Designing a minibinder against a bacterial ribosome-associated protein

How does a helical protein grip a loop that is crowded with charge? The site on this bacterial ribosome-associated protein is mostly loop, with acidic residues and a tyrosine followed by a run of arginines and lysines. These basic side chains have charged tips that can form salt bridges and hydrocarbon stems that can pack against nonpolar groups. Both kinds of contact must repay the cost of displacing water and restraining a flexible chain.

The target sequence: MVTYRITGGYIPLIQLLKALNWVEHGGEAQAAVSSGSVKCNGEVDYRKRLKVRPGDVVEFSGKQVRVIE

The starting binder, 92 residues long: SLARIVTVIRKMNDLRELIIDDDGNYNEANAGQIRSRVEEIAAAAERAMDGDTAARLRTLLERLLQTTTAAEFKAIADEIDDILDDVYEAQR

Folding the sequences together gives this model.
Amino acid sequence: MVTYRITGGYIPLIQLLKALNWVEHGGEAQAAVSSGSVKCNGEVDYRKRLKVRPGDVVEFSGKQVRVIE
Amino acid sequence: SLARIVTVIRKMNDLRELIIDDDGNYNEANAGQIRSRVEEIAAAAERAMDGDTAARLRTLLERLLQTTTAAEFKAIADEIDDILDDVYEAQR
Repeated sequence: MVTYRITGGYIPLIQLLKALNWVEHGGEAQAAVSSGSVKCNGEVDYRKRLKVRPGDVVEFSGKQVRVIE
Repeated sequence: SLARIVTVIRKMNDLRELIIDDDGNYNEANAGQIRSRVEEIAAAAERAMDGDTAARLRTLLERLLQTTTAAEFKAIADEIDDILDDVYEAQR
């Protein structure tokens, strides 16, 4: 499973999707969240301002990442 | 319930997408719809969470009616979404 290391306790979901190049820009990331295409810890998450924390697993388009410190 | 909170979140997503276009600009053509959408969201919040939190959301939702720029709208919408995130986390 791919991991993504962060500092500061969390990374906003939209920023994470962009940082991984899973989307090309913030608008695409927002649309992905609104359409129910993003899962956090196995459940669809519609929160555009979701704070992703160490231990969380995010999934989009068949790709997964675990955020770590 | 968590399902009712998700309903509020999705209605806020719909309002944000209605007013802020793909380029991040304020869609003045749709600004006339803000009032009806705010009332729908406030009503949904009253069914989804405690009265004090719902009242706080209504205050912020009514401030959206006074916005004229994308920056003003986003700032208030972000405050609303932060409250919704806290309510969601408390219920999940």

The binder presents helices 1 and 4 to the target. Helix 1 lies against target Tyr46 and Lys48, while the acidic residues of helix 4 face target Arg47 and Arg49. Each round introduces one or more mutations into the incumbent, the best binder so far, and compares the two. All structures and outcomes here are predictions from a model, and none has been checked by experiment.

Round 1. Tyr88Ile scores below the starting design. In helix 4 of the binder, Tyr88 rests against target Arg47, and with isoleucine there the complex has no reliable predicted arrangement. A broad ring offers arginine more surface than a short branched chain does, which may matter in this version of the interface.

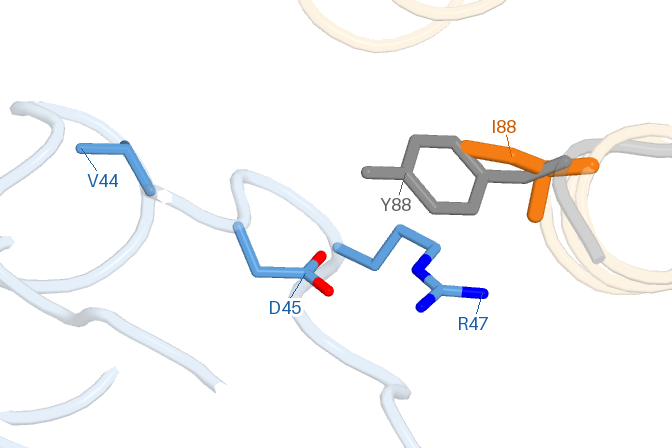
Tyr88Ile with target Val44, Asp45 and Arg47, showing the old side chain in gray, the new one in orange and target residues in blue. Dashes in these pictures mark polar contacts in a single prediction; the text counts only contacts that most of the models share.

Round 2. Arg10Asn also scores below the incumbent. Binder Arg10, in helix 1, lies against the ring of target Tyr46. Asparagine is much shorter and may cover that ring poorly, although the variant docks too uncertainly for its contacts to be read.

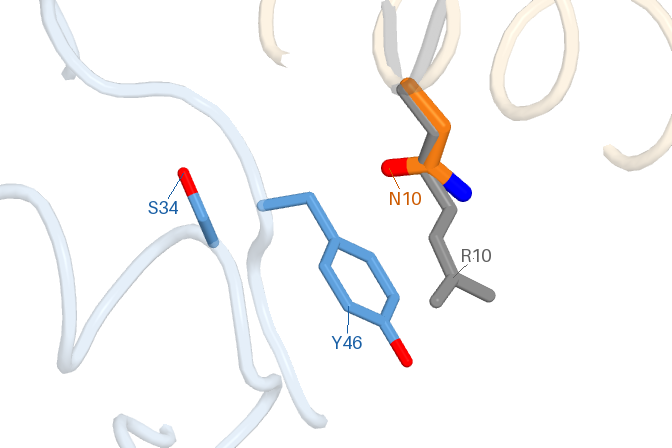
Arg10Asn, overlaid on the earlier design's pose, with target Ser34 and Tyr46.

Round 3. With Arg10Met, the binder again scores below the incumbent. Methionine keeps much of arginine's length, yet the model cannot place this variant with confidence either. A flexible nonpolar chain therefore seems an inadequate partner for target Tyr46 at this position. The starting design stays.

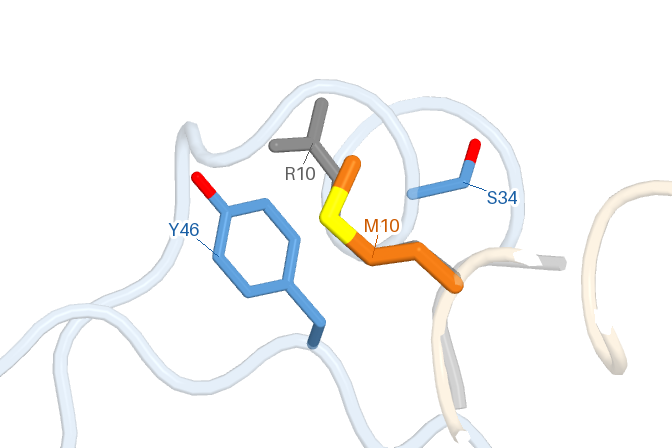
Arg10Met beside target Ser34 and Tyr46.

Round 4. Arg16Phe scores above the starting design and becomes the incumbent. Binder Arg16, in helix 1, holds a positive charge near target Lys48, whereas Phe16 packs against target Arg49. The likely benefit is twofold: a repulsion disappears, and an arginine gains a flat surface to lie on. The surroundings adjust as well. Binder Asn13 gains a hydrogen bond to Arg49, and binder Asp78 moves its salt bridge from Arg49 to target Lys51. Binder Glu17 gives up its hydrogen bond to target Ser34 and packs on Lys48, while binder Ile9 leaves Tyr46.

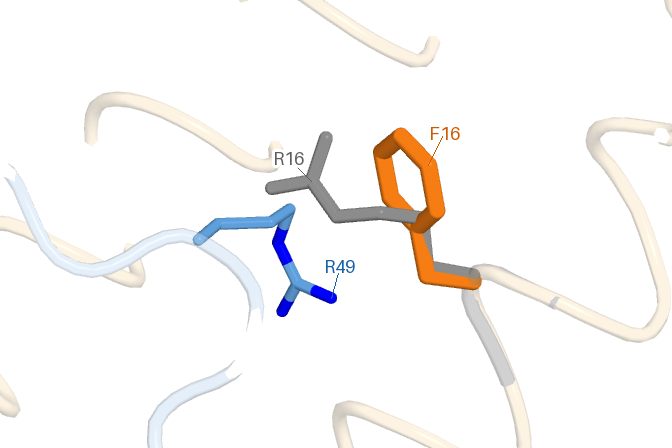
Arg16Phe with target Arg49, the old binder superimposed on the new pose.

Round 5. Asp85Ser scores below the new incumbent. Binder Asp85, in helix 4, forms a salt bridge with target Arg47, and serine replaces it with a neutral hydrogen bond. Binder Ile9 returns to target Tyr46, but the recently gained contacts of binder Asn13, Glu17 and Asp78 are lost. The inference is that this position needs a negative charge, beyond simple polarity.

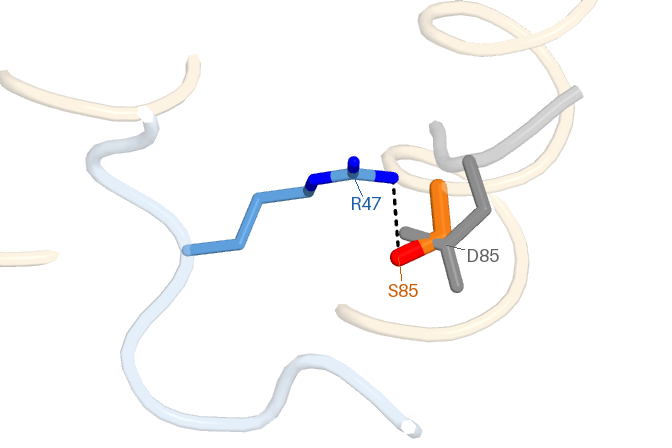
Asp85Ser facing target Arg47.

Round 6. Phe16Trp yields a design that scores below the incumbent. The packing of binder Phe16 on target Arg49 gives way to a complex of uncertain geometry. Tryptophan is also aromatic, so its larger double ring may simply be a poor fit for the space.

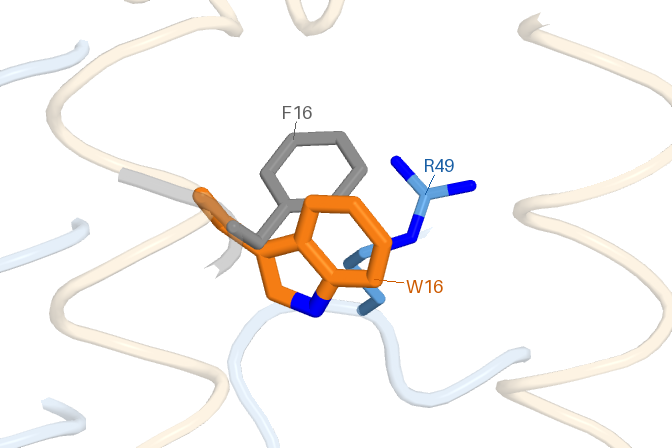
Phe16Trp next to target Arg49.

Round 7. Val6Leu scores below the incumbent too. Binder Val6, early in helix 1, packs against target Tyr46, but leucine makes no lasting contact with the target. Binder Arg10 and Asn13 also lose their hold on Tyr46, and Glu17 stops packing on target Lys48. One extra carbon and a different branch point appear enough to unsettle this face of the helix.

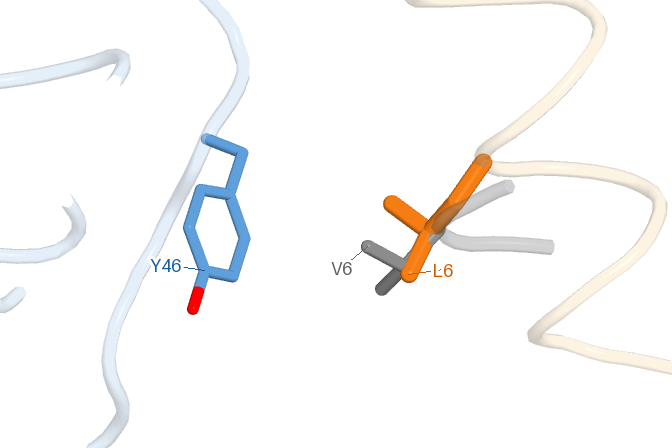
Val6Leu beside target Tyr46.

Round 8. Met12Trp + Tyr88Ile scores above the incumbent, and both mutations are carried forward. Binder position 12, in helix 1, only grazes target Arg49 before and after. Ile88 keeps the packing on target Arg47 but cannot make the tyrosine's hydrogen bond to the backbone of target Val44. Binder Arg92 now bonds to that backbone, and Ile9 regains target Tyr46. Meanwhile binder Asn13 loses its bond to Arg49, and binder Asp78 and Asp82 lose their salt bridges to target Lys51. Tyr88Ile alone scored below the incumbent in round 1, but Phe16 and Trp12 have both arrived since, so neither mutation of this pair can claim the gain. A mutation's value can depend on its background.

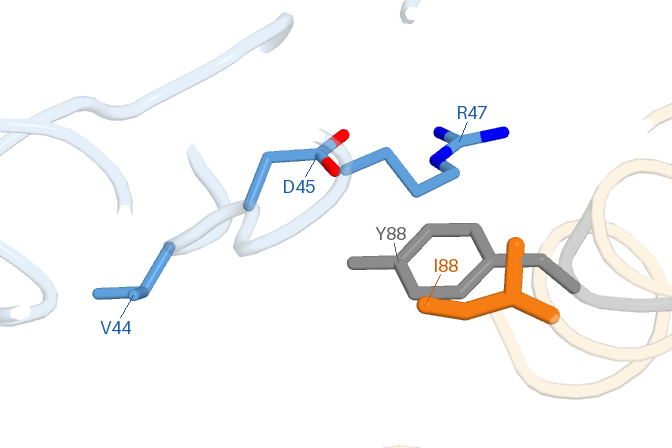
Tyr88Ile with target Val44, Asp45 and Arg47.

Round 9. Glu17Asp scores about level with the incumbent, which stays. In helix 1, binder Glu17 both packs on target Lys48 and forms a salt bridge with it. The shorter aspartate keeps only the salt bridge, suggesting that charge matters more than length here.

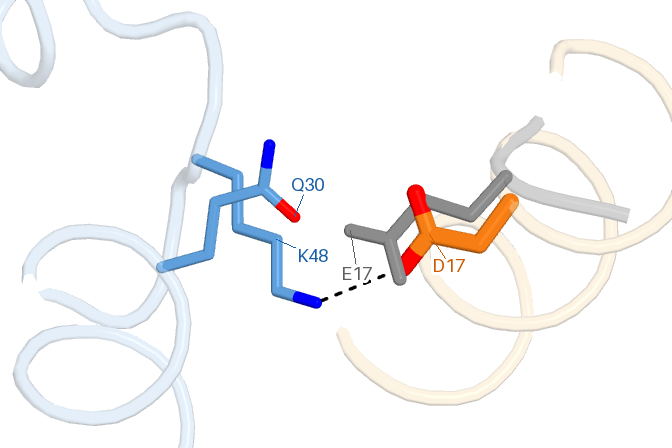
Glu17Asp with target Gln30 and Lys48.

Round 10. Arg10His + Asn13Asp scores below the incumbent. Binder His10 keeps the hydrogen bond that Arg10 now makes to the backbone of target Ser34, but no longer packs on target Tyr46. Binder Asp13 stays against target Lys48 and gains a salt bridge to target Arg49, while losing asparagine's hydrogen bond to the Tyr46 backbone. Binder Ile9 loses its packing on Tyr46 and Arg47, as does Glu17 on Lys48. The new salt bridge does not seem to cover these losses, though this round alone cannot divide the blame.

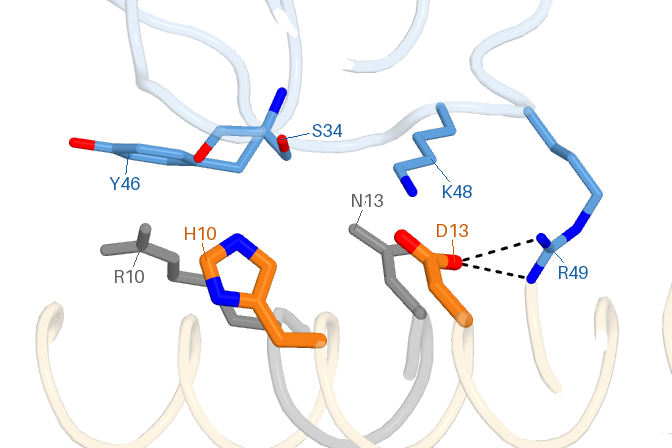
Arg10His + Asn13Asp with target Ser34, Tyr46, Lys48 and Arg49.

Round 11. Arg10Glu + Asp22Thr scores far below the incumbent. Beforehand, binder Arg10 touches target Ser34 and Tyr46, while Asp22, in a binder loop, just brushes target Gln30. Afterward no dependable binding mode is predicted. The charge reversal is the likelier cause, since it alters the more engaged residue, but neither mutation is tested alone.

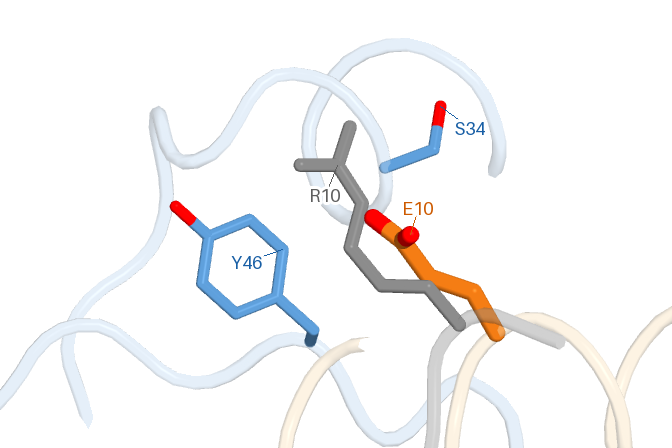
Arg10Glu near target Ser34 and Tyr46.

Round 12. Arg10His, on its own, scores above the incumbent and replaces it. Binder His10 packs on target Tyr46 and does without the hydrogen bond to target Ser34. A compact, flat ring may suit the tyrosine better than arginine, asparagine or methionine does. This variant differs from that of round 10 only at binder position 13, so Asn13Asp accounts for the gap between them. Asparagine's amide can donate a hydrogen bond to a backbone carbonyl and aspartate's carboxylate cannot, which plausibly explains why.

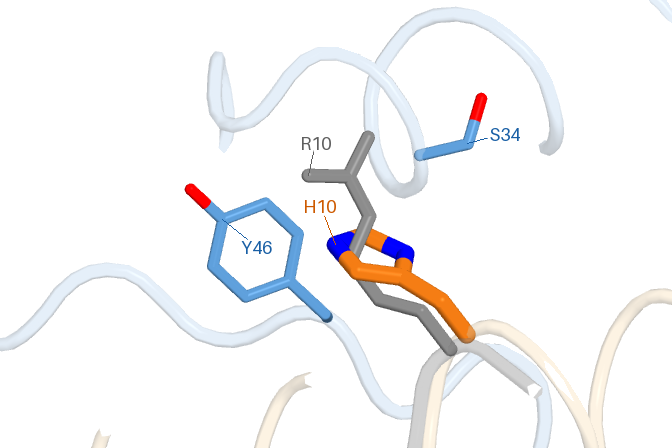
Arg10His near target Ser34 and Tyr46.

Round 13. Asp22Val scores roughly the same as the incumbent and is not adopted. Binder Asp22 now forms a hydrogen bond with target Gln30, whereas valine has no persistent target contact. This peripheral bond appears to be worth little, perhaps because water can satisfy both partners about as well.

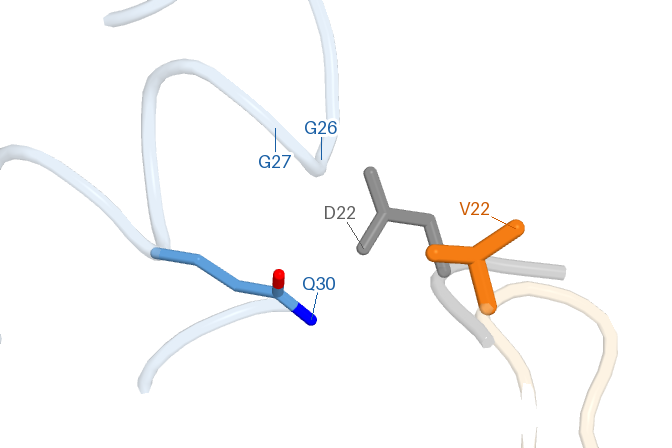
Asp22Val with target Gly26, Gly27 and Gln30.

Round 14. Glu89Leu scores far below the incumbent. Binder Glu89, late in helix 4, forms a salt bridge with target Arg47 but also sits near the like charge of target Asp45. Leucine removes both interactions and finds no stable contact of its own. The attraction apparently outweighs the repulsion by a wide margin.

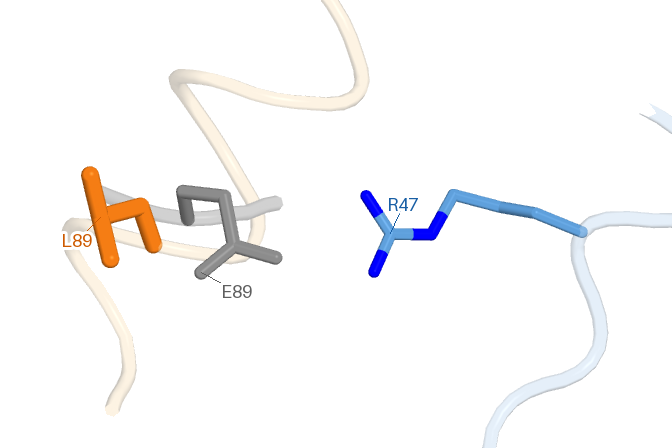
Glu89Leu beside target Arg47.

Round 15. The pair Val6Tyr + Phe16Tyr scores below the incumbent. Binder Tyr6 still packs on target Tyr46 and adds a hydrogen bond to the backbone of target Val44. Binder Tyr16 packs on target Arg49, as phenylalanine does. These contacts do not explain the decline, and it cannot be assigned to either mutation.

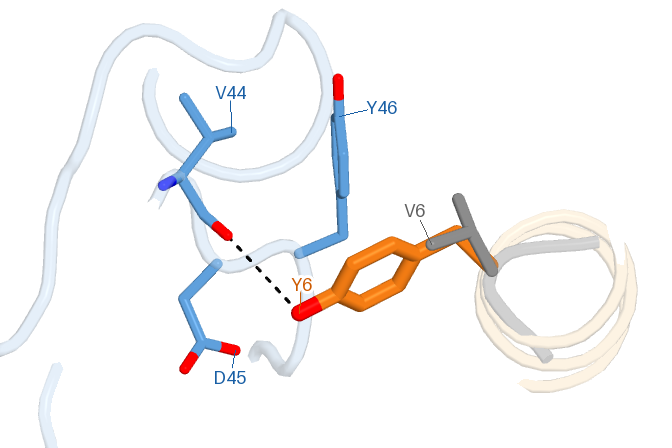
Val6Tyr with target Val44, Asp45 and Tyr46.

Round 16. Asp85Trp produces a binder that scores far below the incumbent. The salt bridge from binder Asp85 to target Arg47 is gone, and the model finds no convincing placement. As with serine, the lost charge is a likely cause, here perhaps compounded by bulk.

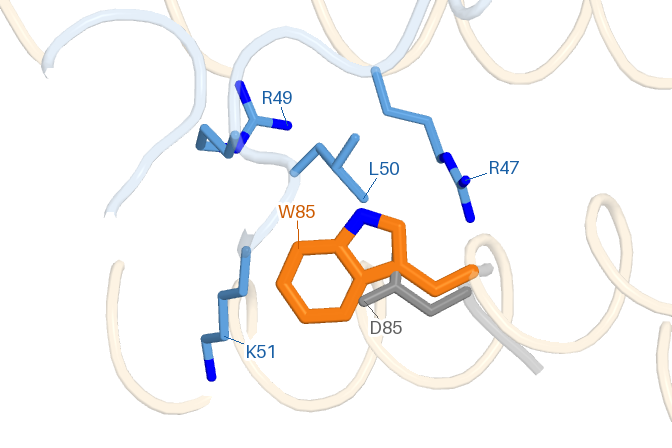
Asp85Trp with target Arg47, Arg49, Leu50 and Lys51.

Round 17. Phe16Asp scores far below the incumbent. An acid might look like a natural partner for target Lys48 and Arg49, but replacing the ring that packs on Arg49 leaves the docking unresolved. Binder position 16 seems to need a nonpolar surface of the right size more than an opposite charge.

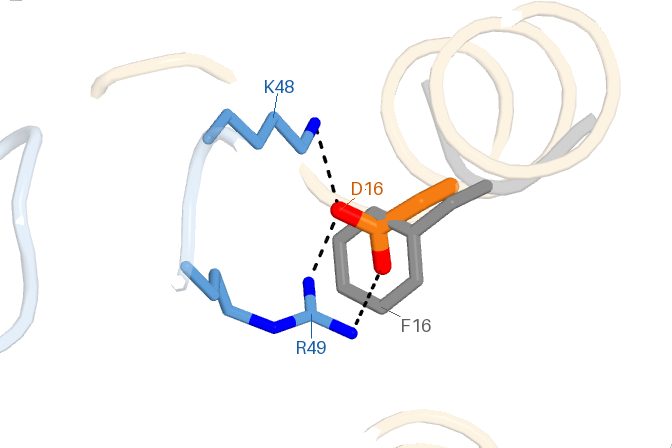
Phe16Asp near target Lys48 and Arg49.

The best design overall is the incumbent from round 12, carrying Arg10His + Met12Trp + Arg16Phe + Tyr88Ile. It scores far above the starting design, and its interface is predicted with confidence.

Its sequence: SLARIVTVIHKWNDLFELIIDDDGNYNEANAGQIRSRVEEIAAAAERAMDGDTAARLRTLLERLLQTTTAAEFKAIADEIDDILDDVIEAQR

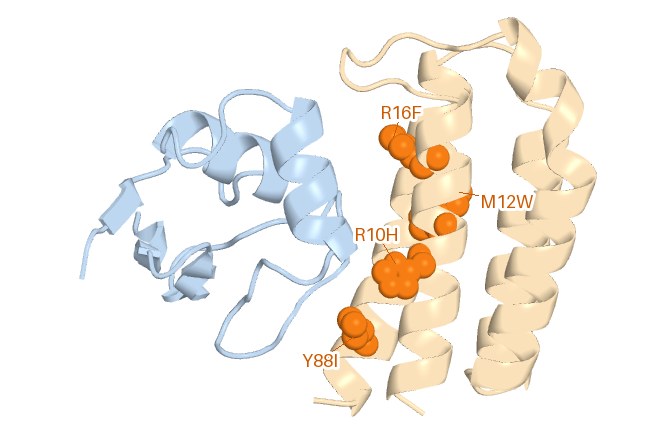
The final complex, with the target in pale blue, the binder in pale orange and the side chains that differ from the start as orange spheres.

What does this target want from a binder? Around target Tyr46, the predictions favor close packing from helix 1: a small branched valine at position 6, isoleucine at 9 and a histidine ring at 10, with Asn13 hydrogen bonding to the target backbone. For target Lys48 they favor an acid at binder position 17, where glutamate and aspartate serve about equally. Target Arg49 is best met by the plain ring of binder Phe16, with a salt bridge from binder Asp81 alongside.

At target Arg47, the predictions strongly favor keeping both acids, binder Asp85 and Glu89. Binder Ile88 packs on the same arginine, though it is supported only in the company of Trp12 and Phe16. The bond from binder Asp22 to target Gln30 looks dispensable.

The predictions argue against leucine at binder position 6, asparagine or methionine at 10, aspartate at 13, and arginine, tryptophan or aspartate at 16. They also argue against neutralizing position 85 or 89. Overall, they favor acids where these reach the charged tips of target Arg47 and Lys48, and well-fitted rings against target Tyr46 and Arg49.